# Mutating a nanobody against a ferritin-like protein

The target is a ferritin-like domain-containing protein from Bacteroidota.

Target sequence: METKTKKEPVPQKEGTNAKTENKKKDVAENKTDSKAAKDNKTSQPAKPKTKNDKTGEEFREFFIDELKDILWAEKALLKALPKMRKAATGKELAALIDAHLSETENQISTVEQVFELMGEKPKTKKCDAMDGLLSETESIISDTKKGSAIRDAGLILAAQKVEHYEIATYGTLAAFAEAMQETKITKLLRSILRDEKKSDKTLTVLALESVNEDASQE

Starting nanobody, numbered sequentially rather than by an antibody scheme: QVQLQESGGGLVQPGGSLRLSCAASGFTSRLAIMSWVRQAPGEGREWVSGINLVLDEIDYADSVKGRFTIARDNVKNTLYLLMDSLKSDDTAVYYCAKGFAVYDMRNLGRFDSWGQGTQVTVSS

The two are predicted to dock like this:
């Protein structure tokens, strides 16, 4: 029912946030509670008035939703890593992938511990970003020759995209946990972040010292 | 083929200092951990100190922290262990070891190259 009987001059939209599905979160967290909410003002509702019982609850639920997303992502990555290892040509890359598999197992346990510290049951929500990154990884394997350095260069590309997704996610989640004054959770998430940064740097050195040069000679 | 050769061991009095060197050849990659490991008479090997060449991370066993310093000269491809305030408990054969950078520098089972060792004896 378009009750907008009035026409707006030019609805620009802030035009960016309207596009993501699981990101409809640019939202109106303003709530109403002292009951005295005023409503009819222009689109900016009053903030909720309930004090300590509801403060931060929406942000907490948002944080938990993002944990579900990264838990799905880590579990999906764990399933993909053996295939990546099998596809790797160089022994050093295969060893890095093996180490990453072990780290991912630990990260799943750590995220599950974060759920427990929040008083929540671990649960997943499909992570479209990681699903897409892993799909690209499959394409690299199917589109490159077994035993080639070009395949290894592609696997490093895929692995670093995964690492950077994780770096962005865990860095942000650690900052959220800090804002919520969840000191133990912050430390756990920062330890994951540190491991991901180390893995990313190691992959860069492997690529620059040998794999890219070898691939360029094929 | 990787080769590690330690030198600089010897006899020293308690409270003294010594510098061990480990000359490395046959590898130039930064994809390595390098460690000093010691073995006292009648005992197993004990990790002493290490460096991860990718991450530039250095660590020490608690028993030597504050007294020992590990350093590396990348141009000479040489690992050093500067040992100060030596005690009789530091008497051991000291080994230089190398492994792949992804492995924990304390994990003695992951080193793929070892030197022959150099004897350090701390005695009055």
């Amino acid at each position: 029912m378009e009750t907008k009987t009035k026409k707006e001059p030019v609805p620009q939209k802030e035009g960016t946030n309207a596009k993501t599905e699981n990101k409809k979160k640019d939202v109106a967290e303003n709530k109403t509670d002292s009951k005295a909410a005023k409503d009819n003002k222009t689109s900016q509702p009053a903030k909720p008035k309930t004090k300590n019982d509801k403060t931060g609850e929406e942000f907490r639920e948002f944080f938990i939703d993002e944990l579900k997303d990264i838990l799905w992502a880590e579990k999906a990555l764990l399933k993909a890593l053996p295939k990546m290892r099998k596809a790797a040509t160089g022994k050093e890359l295969a060893a890095l992938i093996d180490a990453h598999l072990s780290e991912t197992e630990n990260q799943i346990s750590t995220v599950e511990q974060v759920f427990e510290l929040m008083g929540e049951k671990p649960k997943t929500k499909k992570c479209d970003a990681m699903d897409g990154l892993l799909s690209e990884t499959e394409s690299i394997i199917s589109d490159t020759k077994k035993g080639s350095a070009i395949r290894d260069a592609g696997l490093i590309l895929a692995a670093q995209k995964v690492e950077h997704y994780e770096i962005a996610t865990y860095g942000t989640l650690a900052a959220f946990a800090e804002a919520m004054q969840e000191t133990k959770i912050t430390k756990l998430l920062r330890s994951i972040l540190r491991d991901e940064k180390k893995s990313d740097k190691t992959l860069t050195v492997l690529a620059l010292e040998s794999v890219n040069e070898d691939a360029s000679q094929e | 083929q990787v080769q590690l050769q330690e030198s600089g061991g010897g006899l020293v009095q308690p409270g003294g200092s010594l510098r061990l060197s480990c000359a490395a050849s046959g590898f130039t990659s930064r994809l390595a951990i390098m460690s000093w490991v010691r073995q006292a008479p009648g005992e197993g090997r004990e990790w002493v100190s290490g460096i991860n060449l990718v991450l530039d991370e250095i660590d020490y066993a608690d028993s030597v922290k504050g007294r020992f310093t590990i350093a590396r000269d990348n141009v000479k491809n040489t690992l050093y262990l500067l040992m100060d305030s030596l005690k009789s408990d530091d008497t051991a054969v000291y080994y230089c070891a190398k492994g792949f950078a992804v492995y924990d520098m304390r994990n003695l089972g992951r080193f793929d190259s070892w030197g022959q060792g150099t004897q350090v004896t701390v005695s009055s």

All structures and outcomes described here are computed predictions, unverified by measurement.

## Candidate 1: Alanine in place of Val102

With alanine in place of Val102 in the nanobody's CDR3 loop, the predicted verdict is a roughly equivalent binder. Valine rests against the target's Leu96 and Ala99, whereas the smaller alanine keeps only Leu96. A backbone hydrogen bond between binder Val54 and target Lys201 also disappears, and neither loss seems to cost much. The starting sequence remains the template, the best design so far on which each candidate is built.

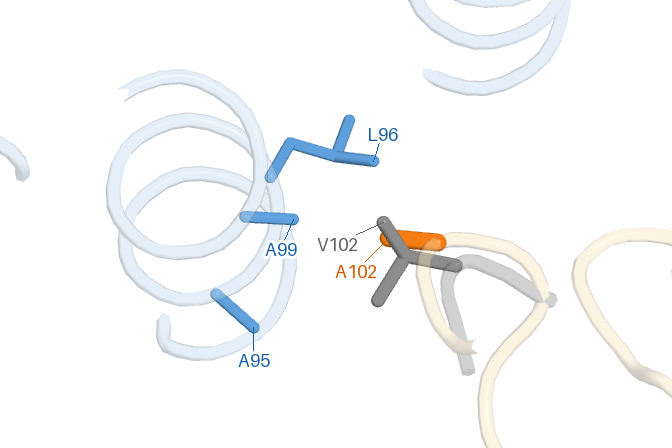
Alanine in place of Val102 beside target Ala95, Leu96 and Ala99, with the old side chain gray, the new one orange and target residues blue. Here and below, any dashes link polar atoms that lie close in one sampled model; the text goes by what most predictions agree on, which may be fewer bonds.

## Candidate 2: Aspartate in place of Leu55

Aspartate in place of Leu55, in CDR2, brings a gain in predicted affinity. Leucine lies against the target's Lys198 and Lys201 but cannot complement their positive charges. Aspartate forms a salt bridge with Lys198, while the pose shifts and binder Val54 loses its backbone hydrogen bond to Lys201. An acidic side chain probably suits this basic patch better than a hydrocarbon does. This candidate becomes the template.

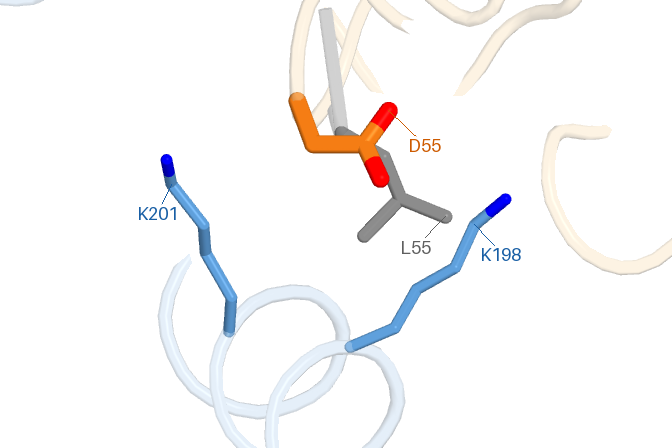
Aspartate in place of Leu55 near target Lys198 and Lys201, with the old binder overlaid on the new pose.

## Candidate 3: Valine in place of Asn52

Valine in place of Asn52, also in CDR2, produces weaker modelled binding. Both side chains only graze the target's Lys198. The nanobody shifts, however, and target Thr202 now meets binder Leu31 instead of binder Val54. The direct contacts do not explain the decline, though asparagine may help to position the loop. Asn52 stays.

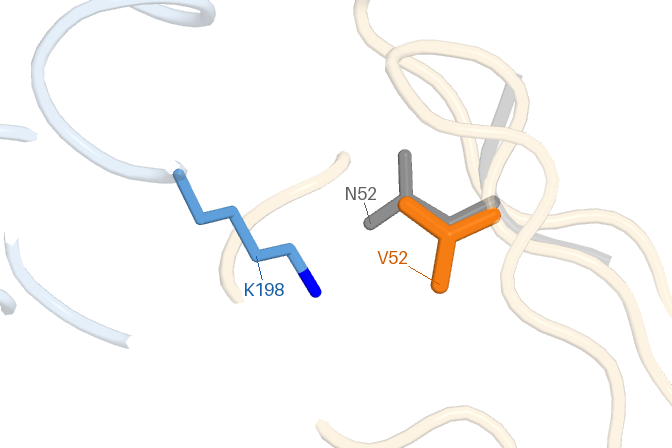
Valine in place of Asn52, shown with target Lys198.

## Candidate 4: Glycine in place of Asp55

With glycine in place of Asp55, predicted binding goes down. The salt bridge to target Lys198 vanishes, the pose moves, and glycine makes only faint contact with target Lys201. Loss of the charge is a likely cause, and glycine may also loosen CDR2. The template keeps its aspartate.

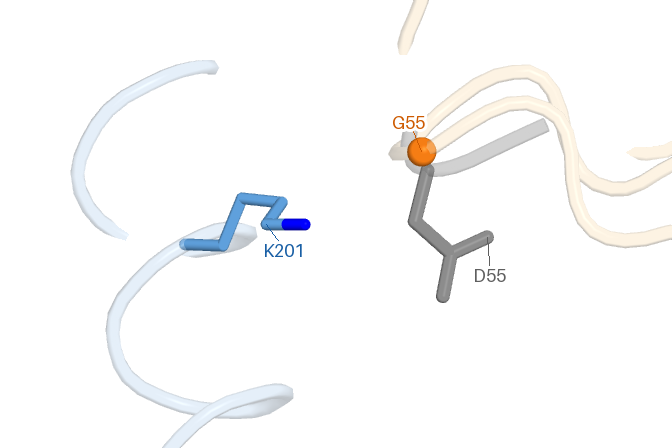
Glycine in place of Asp55 near target Lys201, with the old binder overlaid on the new pose.

## Candidate 5: Valine in place of Ala101

This candidate carries valine in place of Ala101 in CDR3; relative to the template, computed binding improves. Alanine has no consistent contact with the target, while valine just reaches its Leu96 and Thr202. The pose adjusts, and binder Val54 now also leans on target Val205. The two added methyl groups may improve the fit against these helices. Val101 joins the template.

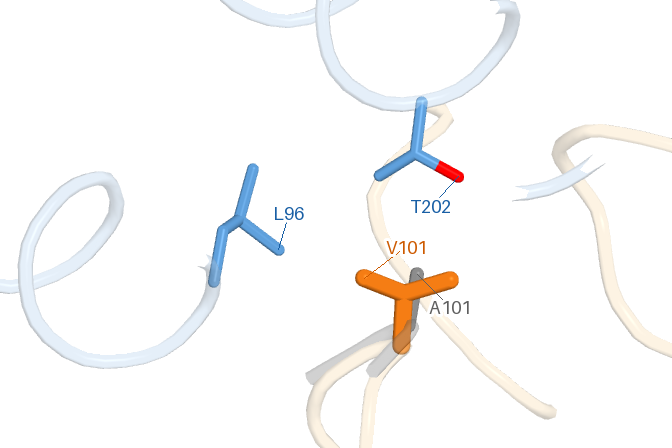
Valine in place of Ala101, shown with target Leu96 and Thr202.

## Candidate 6: Threonine in place of Ile58

For threonine in place of Ile58, the verdict is a binder predicted to be about as good as the template. Neither residue at this CDR2 position engages the target steadily, which may be why a more polar side chain is tolerated despite a shift in pose. The mutation is not carried forward.

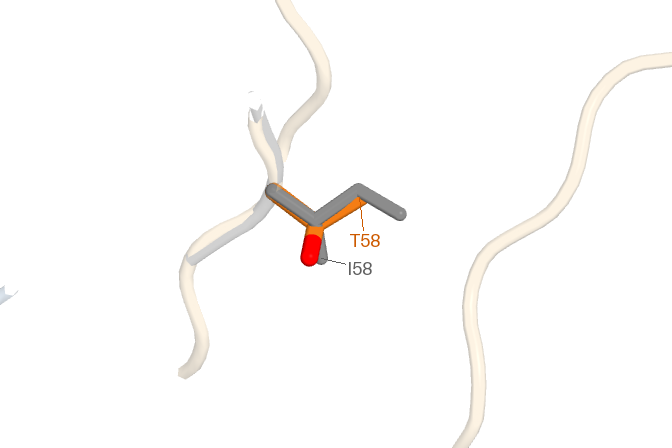
Threonine in place of Ile58, with the old binder overlaid on the new pose and no target residue near enough to draw.

## Candidate 7: Threonine in place of Ile33, alanine in place of Val102, proline in place of Met105

Together, threonine in place of Ile33, alanine in place of Val102 and proline in place of Met105 give a predicted affinity gain. Binder positions 33 in CDR1 and 105 in CDR3 make no lasting target contact before or after. Ala102 brushes the target's Ala95, Leu96 and Ala99, where valine sat firmly against the last two. Binder Asp55 also loses its salt bridge to target Lys198.

These contacts do not account for the gain. Proline restricts the backbone and might steady CDR3, but no single mutation can take the credit, and Ala102 alone made little difference in the starting design. All three enter the template.

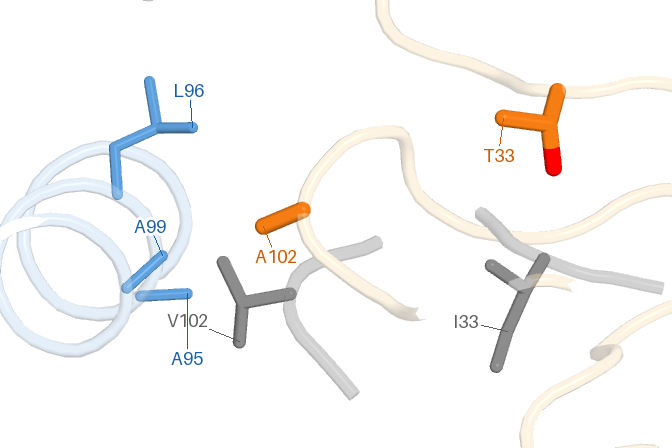
Alanine in place of Val102 and threonine in place of Ile33, shown with target Ala95, Leu96 and Ala99.

## Candidate 8: Aspartate in place of Arg30, valine in place of Ala102, tryptophan in place of Tyr103

Combining aspartate in place of Arg30, valine in place of Ala102 and tryptophan in place of Tyr103 produces far weaker predicted binding. In CDR1, Asp30 keeps the backbone hydrogen bond to target Glu209, but gives up arginine's packing against target Val205 and brings a negative charge close to that glutamate. Trp103 loses the tyrosine's light touch on target Ala95.

Meanwhile, Val102 regains its packing against target Leu96 and Ala99, and binder Asp55 again pairs with target Lys198. Repulsion at Asp30 plausibly outweighs these recoveries, although the three mutations' effects cannot be separated here. None is kept.

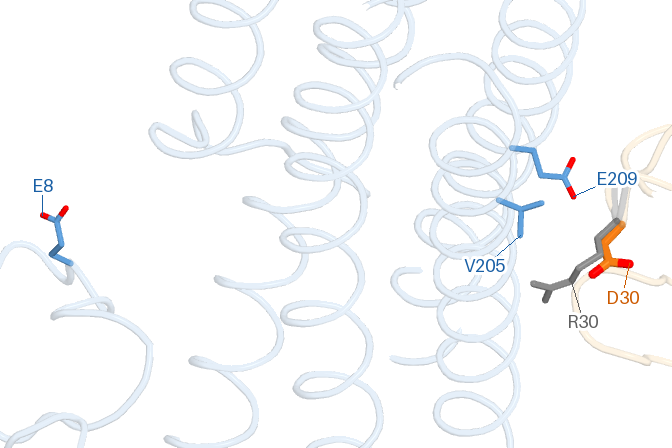
Aspartate in place of Arg30, shown with target Glu8, Val205 and Glu209.

## Candidate 9: Alanine in place of Val101

With alanine back in place of Val101, expected binding drops. The light contacts with target Leu96 and Thr202 are lost, with no other change in contacts. Together with candidate 5, this suggests that valine's extra bulk is useful even though it scarcely reaches the target. Val101 stays.

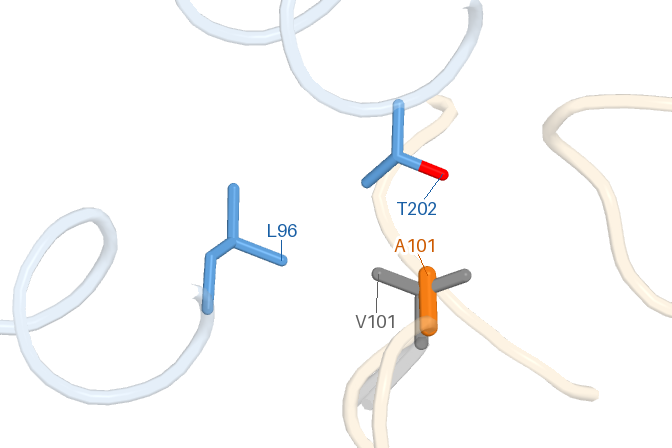
Alanine in place of Val101, shown with target Leu96 and Thr202.

## Candidate 10: Methionine in place of Phe100

Here CDR3 has methionine in place of Phe100; relative to the template, modelled binding deteriorates. The phenyl ring lies across the target's Glu92, Ala95 and Leu96, neighbors on one helix face. Methionine retains only Glu92, and the pose shifts. A slender, flexible chain apparently cannot cover this surface as a broad ring does. The template is unchanged.

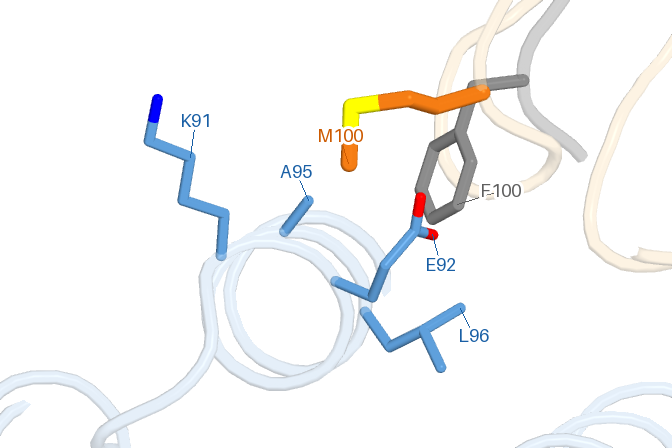
Methionine in place of Phe100, shown with target Lys91, Glu92, Ala95 and Leu96.

## Candidate 11: Serine in place of Arg30

For serine in place of Arg30, the predicted verdict is an impaired binder. The backbone hydrogen bond to target Glu209 survives, but contact with target Val205 is lost and the nanobody moves. Serine is uncharged, so repulsion cannot be the explanation here. Both serine and aspartate lack arginine's long aliphatic stem, which suggests that reaching Val205 matters. Arg30 is retained.

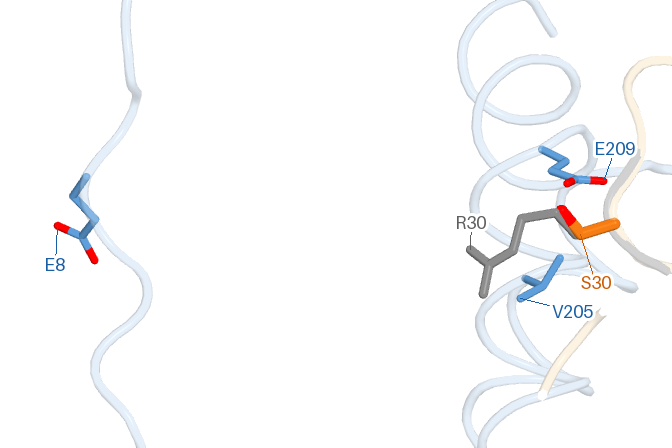
Serine in place of Arg30, shown with target Glu8, Val205 and Glu209.

## Candidate 12: Leucine in place of Phe100

Leucine in place of Phe100 leads to a large loss of predicted affinity. In the altered pose, leucine only skims target Glu92 and Ala95 and misses Leu96. As with methionine, hydrophobicity alone seems insufficient, and the shorter, branched leucine makes even less contact. Phe100 remains in the template.

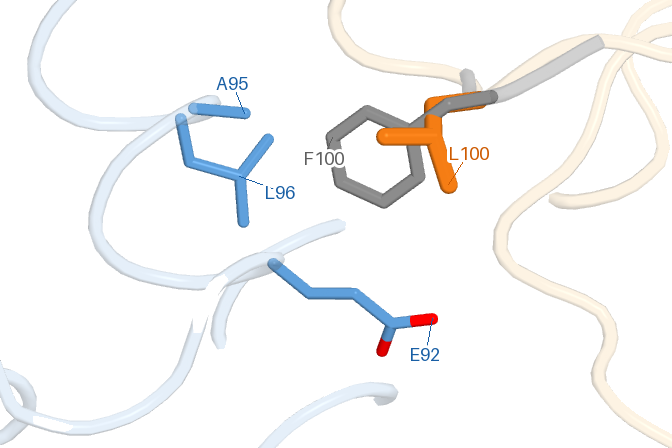
Leucine in place of Phe100, shown with target Glu92, Ala95 and Leu96.

## Candidate 13: Tyrosine in place of Leu31

Tyrosine in place of Leu31, in CDR1, produces much weaker computed binding. Leucine nestles against the target's hydrophobic Val205 and Leu206. The tyrosine candidate cannot be placed reliably on the target, so its contacts are unknown. The larger ring may simply not fit, and the mutation is discarded.

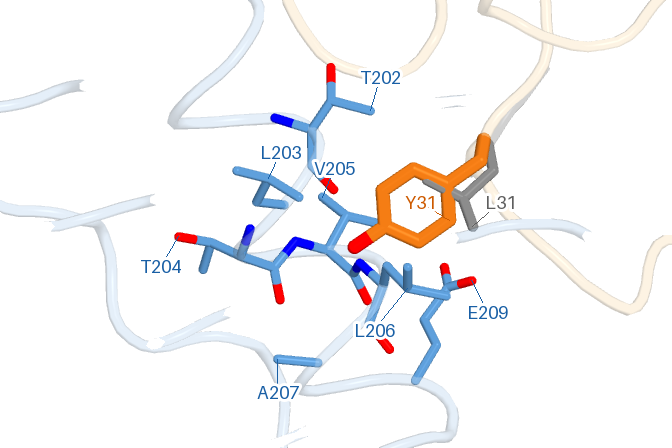
Tyrosine in place of Leu31, overlaid on the earlier design's pose, with target Thr202 through Ala207 and Glu209.

## Candidate 14: Phenylalanine in place of Leu31

With phenylalanine in place of Leu31, predicted binding falls sharply. The ring keeps contact with target Val205 and Leu206 and adds Glu92 and Thr202, but the pose shifts and neighboring contacts change. Binder Ser29 switches its hydrogen bond from target Glu209 to Glu92. Binder Arg30 loses its packing against Val205 and its backbone hydrogen bond to Glu209, instead lying against that glutamate in a salt bridge.

Added contacts therefore need not make a better design. Since phenylalanine has no hydroxyl, the problem it shares with tyrosine is probably a bulky ring that displaces CDR1. Leu31 stays.

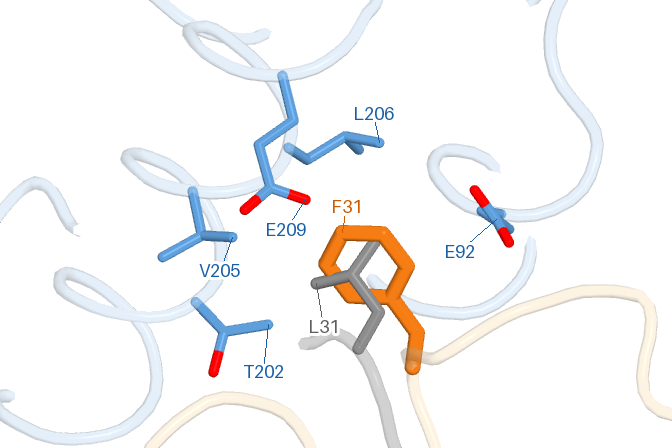
Phenylalanine in place of Leu31, shown with target Glu92, Thr202, Val205, Leu206 and Glu209.

## The resulting design

The best design is candidate 7, which differs from the start by Thr33, Asp55, Val101, Ala102 and Pro105. It is predicted to bind far better than the starting nanobody, and its interface is modelled with confidence.

Final sequence: QVQLQESGGGLVQPGGSLRLSCAASGFTSRLATMSWVRQAPGEGREWVSGINLVDDEIDYADSVKGRFTIARDNVKNTLYLLMDSLKSDDTAVYYCAKGFVAYDPRNLGRFDSWGQGTQVTVSS

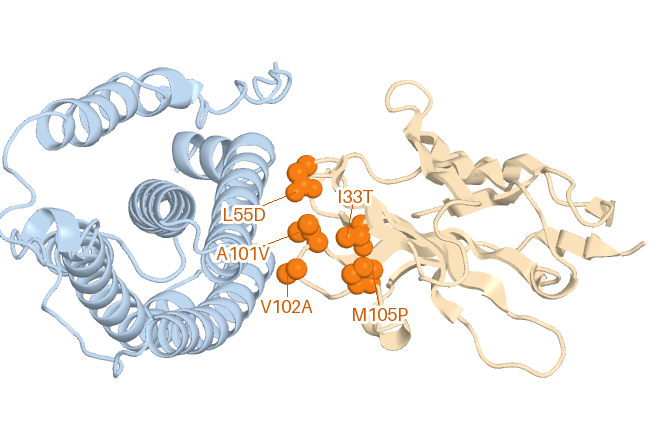
The final complex, with the target pale blue, the binder pale orange and side chains that differ from the start as orange spheres.

## What this target wants from a binder

The predictions favor a binder that meets this helical surface with all three loops. In CDR1, they favor a medium-sized aliphatic residue, Leu31, against target Val205 and Leu206, and a long side chain, Arg30, reaching Val205. Binder Ser29 and Arg30 both hydrogen-bond to target Glu209.

In CDR2, Val54 covers target Lys201, Thr202 and Val205, while binder Glu57 pairs with target Lys198, although neither position is tested by mutation. Aspartate is preferred over leucine or glycine at binder position 55, even though its salt bridge is absent from the final design.

In CDR3, the predictions favor the aromatic Phe100 across target Glu92, Ala95 and Leu96, with valine rather than alanine at binder position 101. The nanobody's Thr33, Ala102 and Pro105 are supported only as a group.

The binder changes predicted to be worth avoiding are aromatic rings at 31, methionine or leucine at 100, valine at 52, and short side chains at 30, perhaps especially acidic ones beside target Glu209.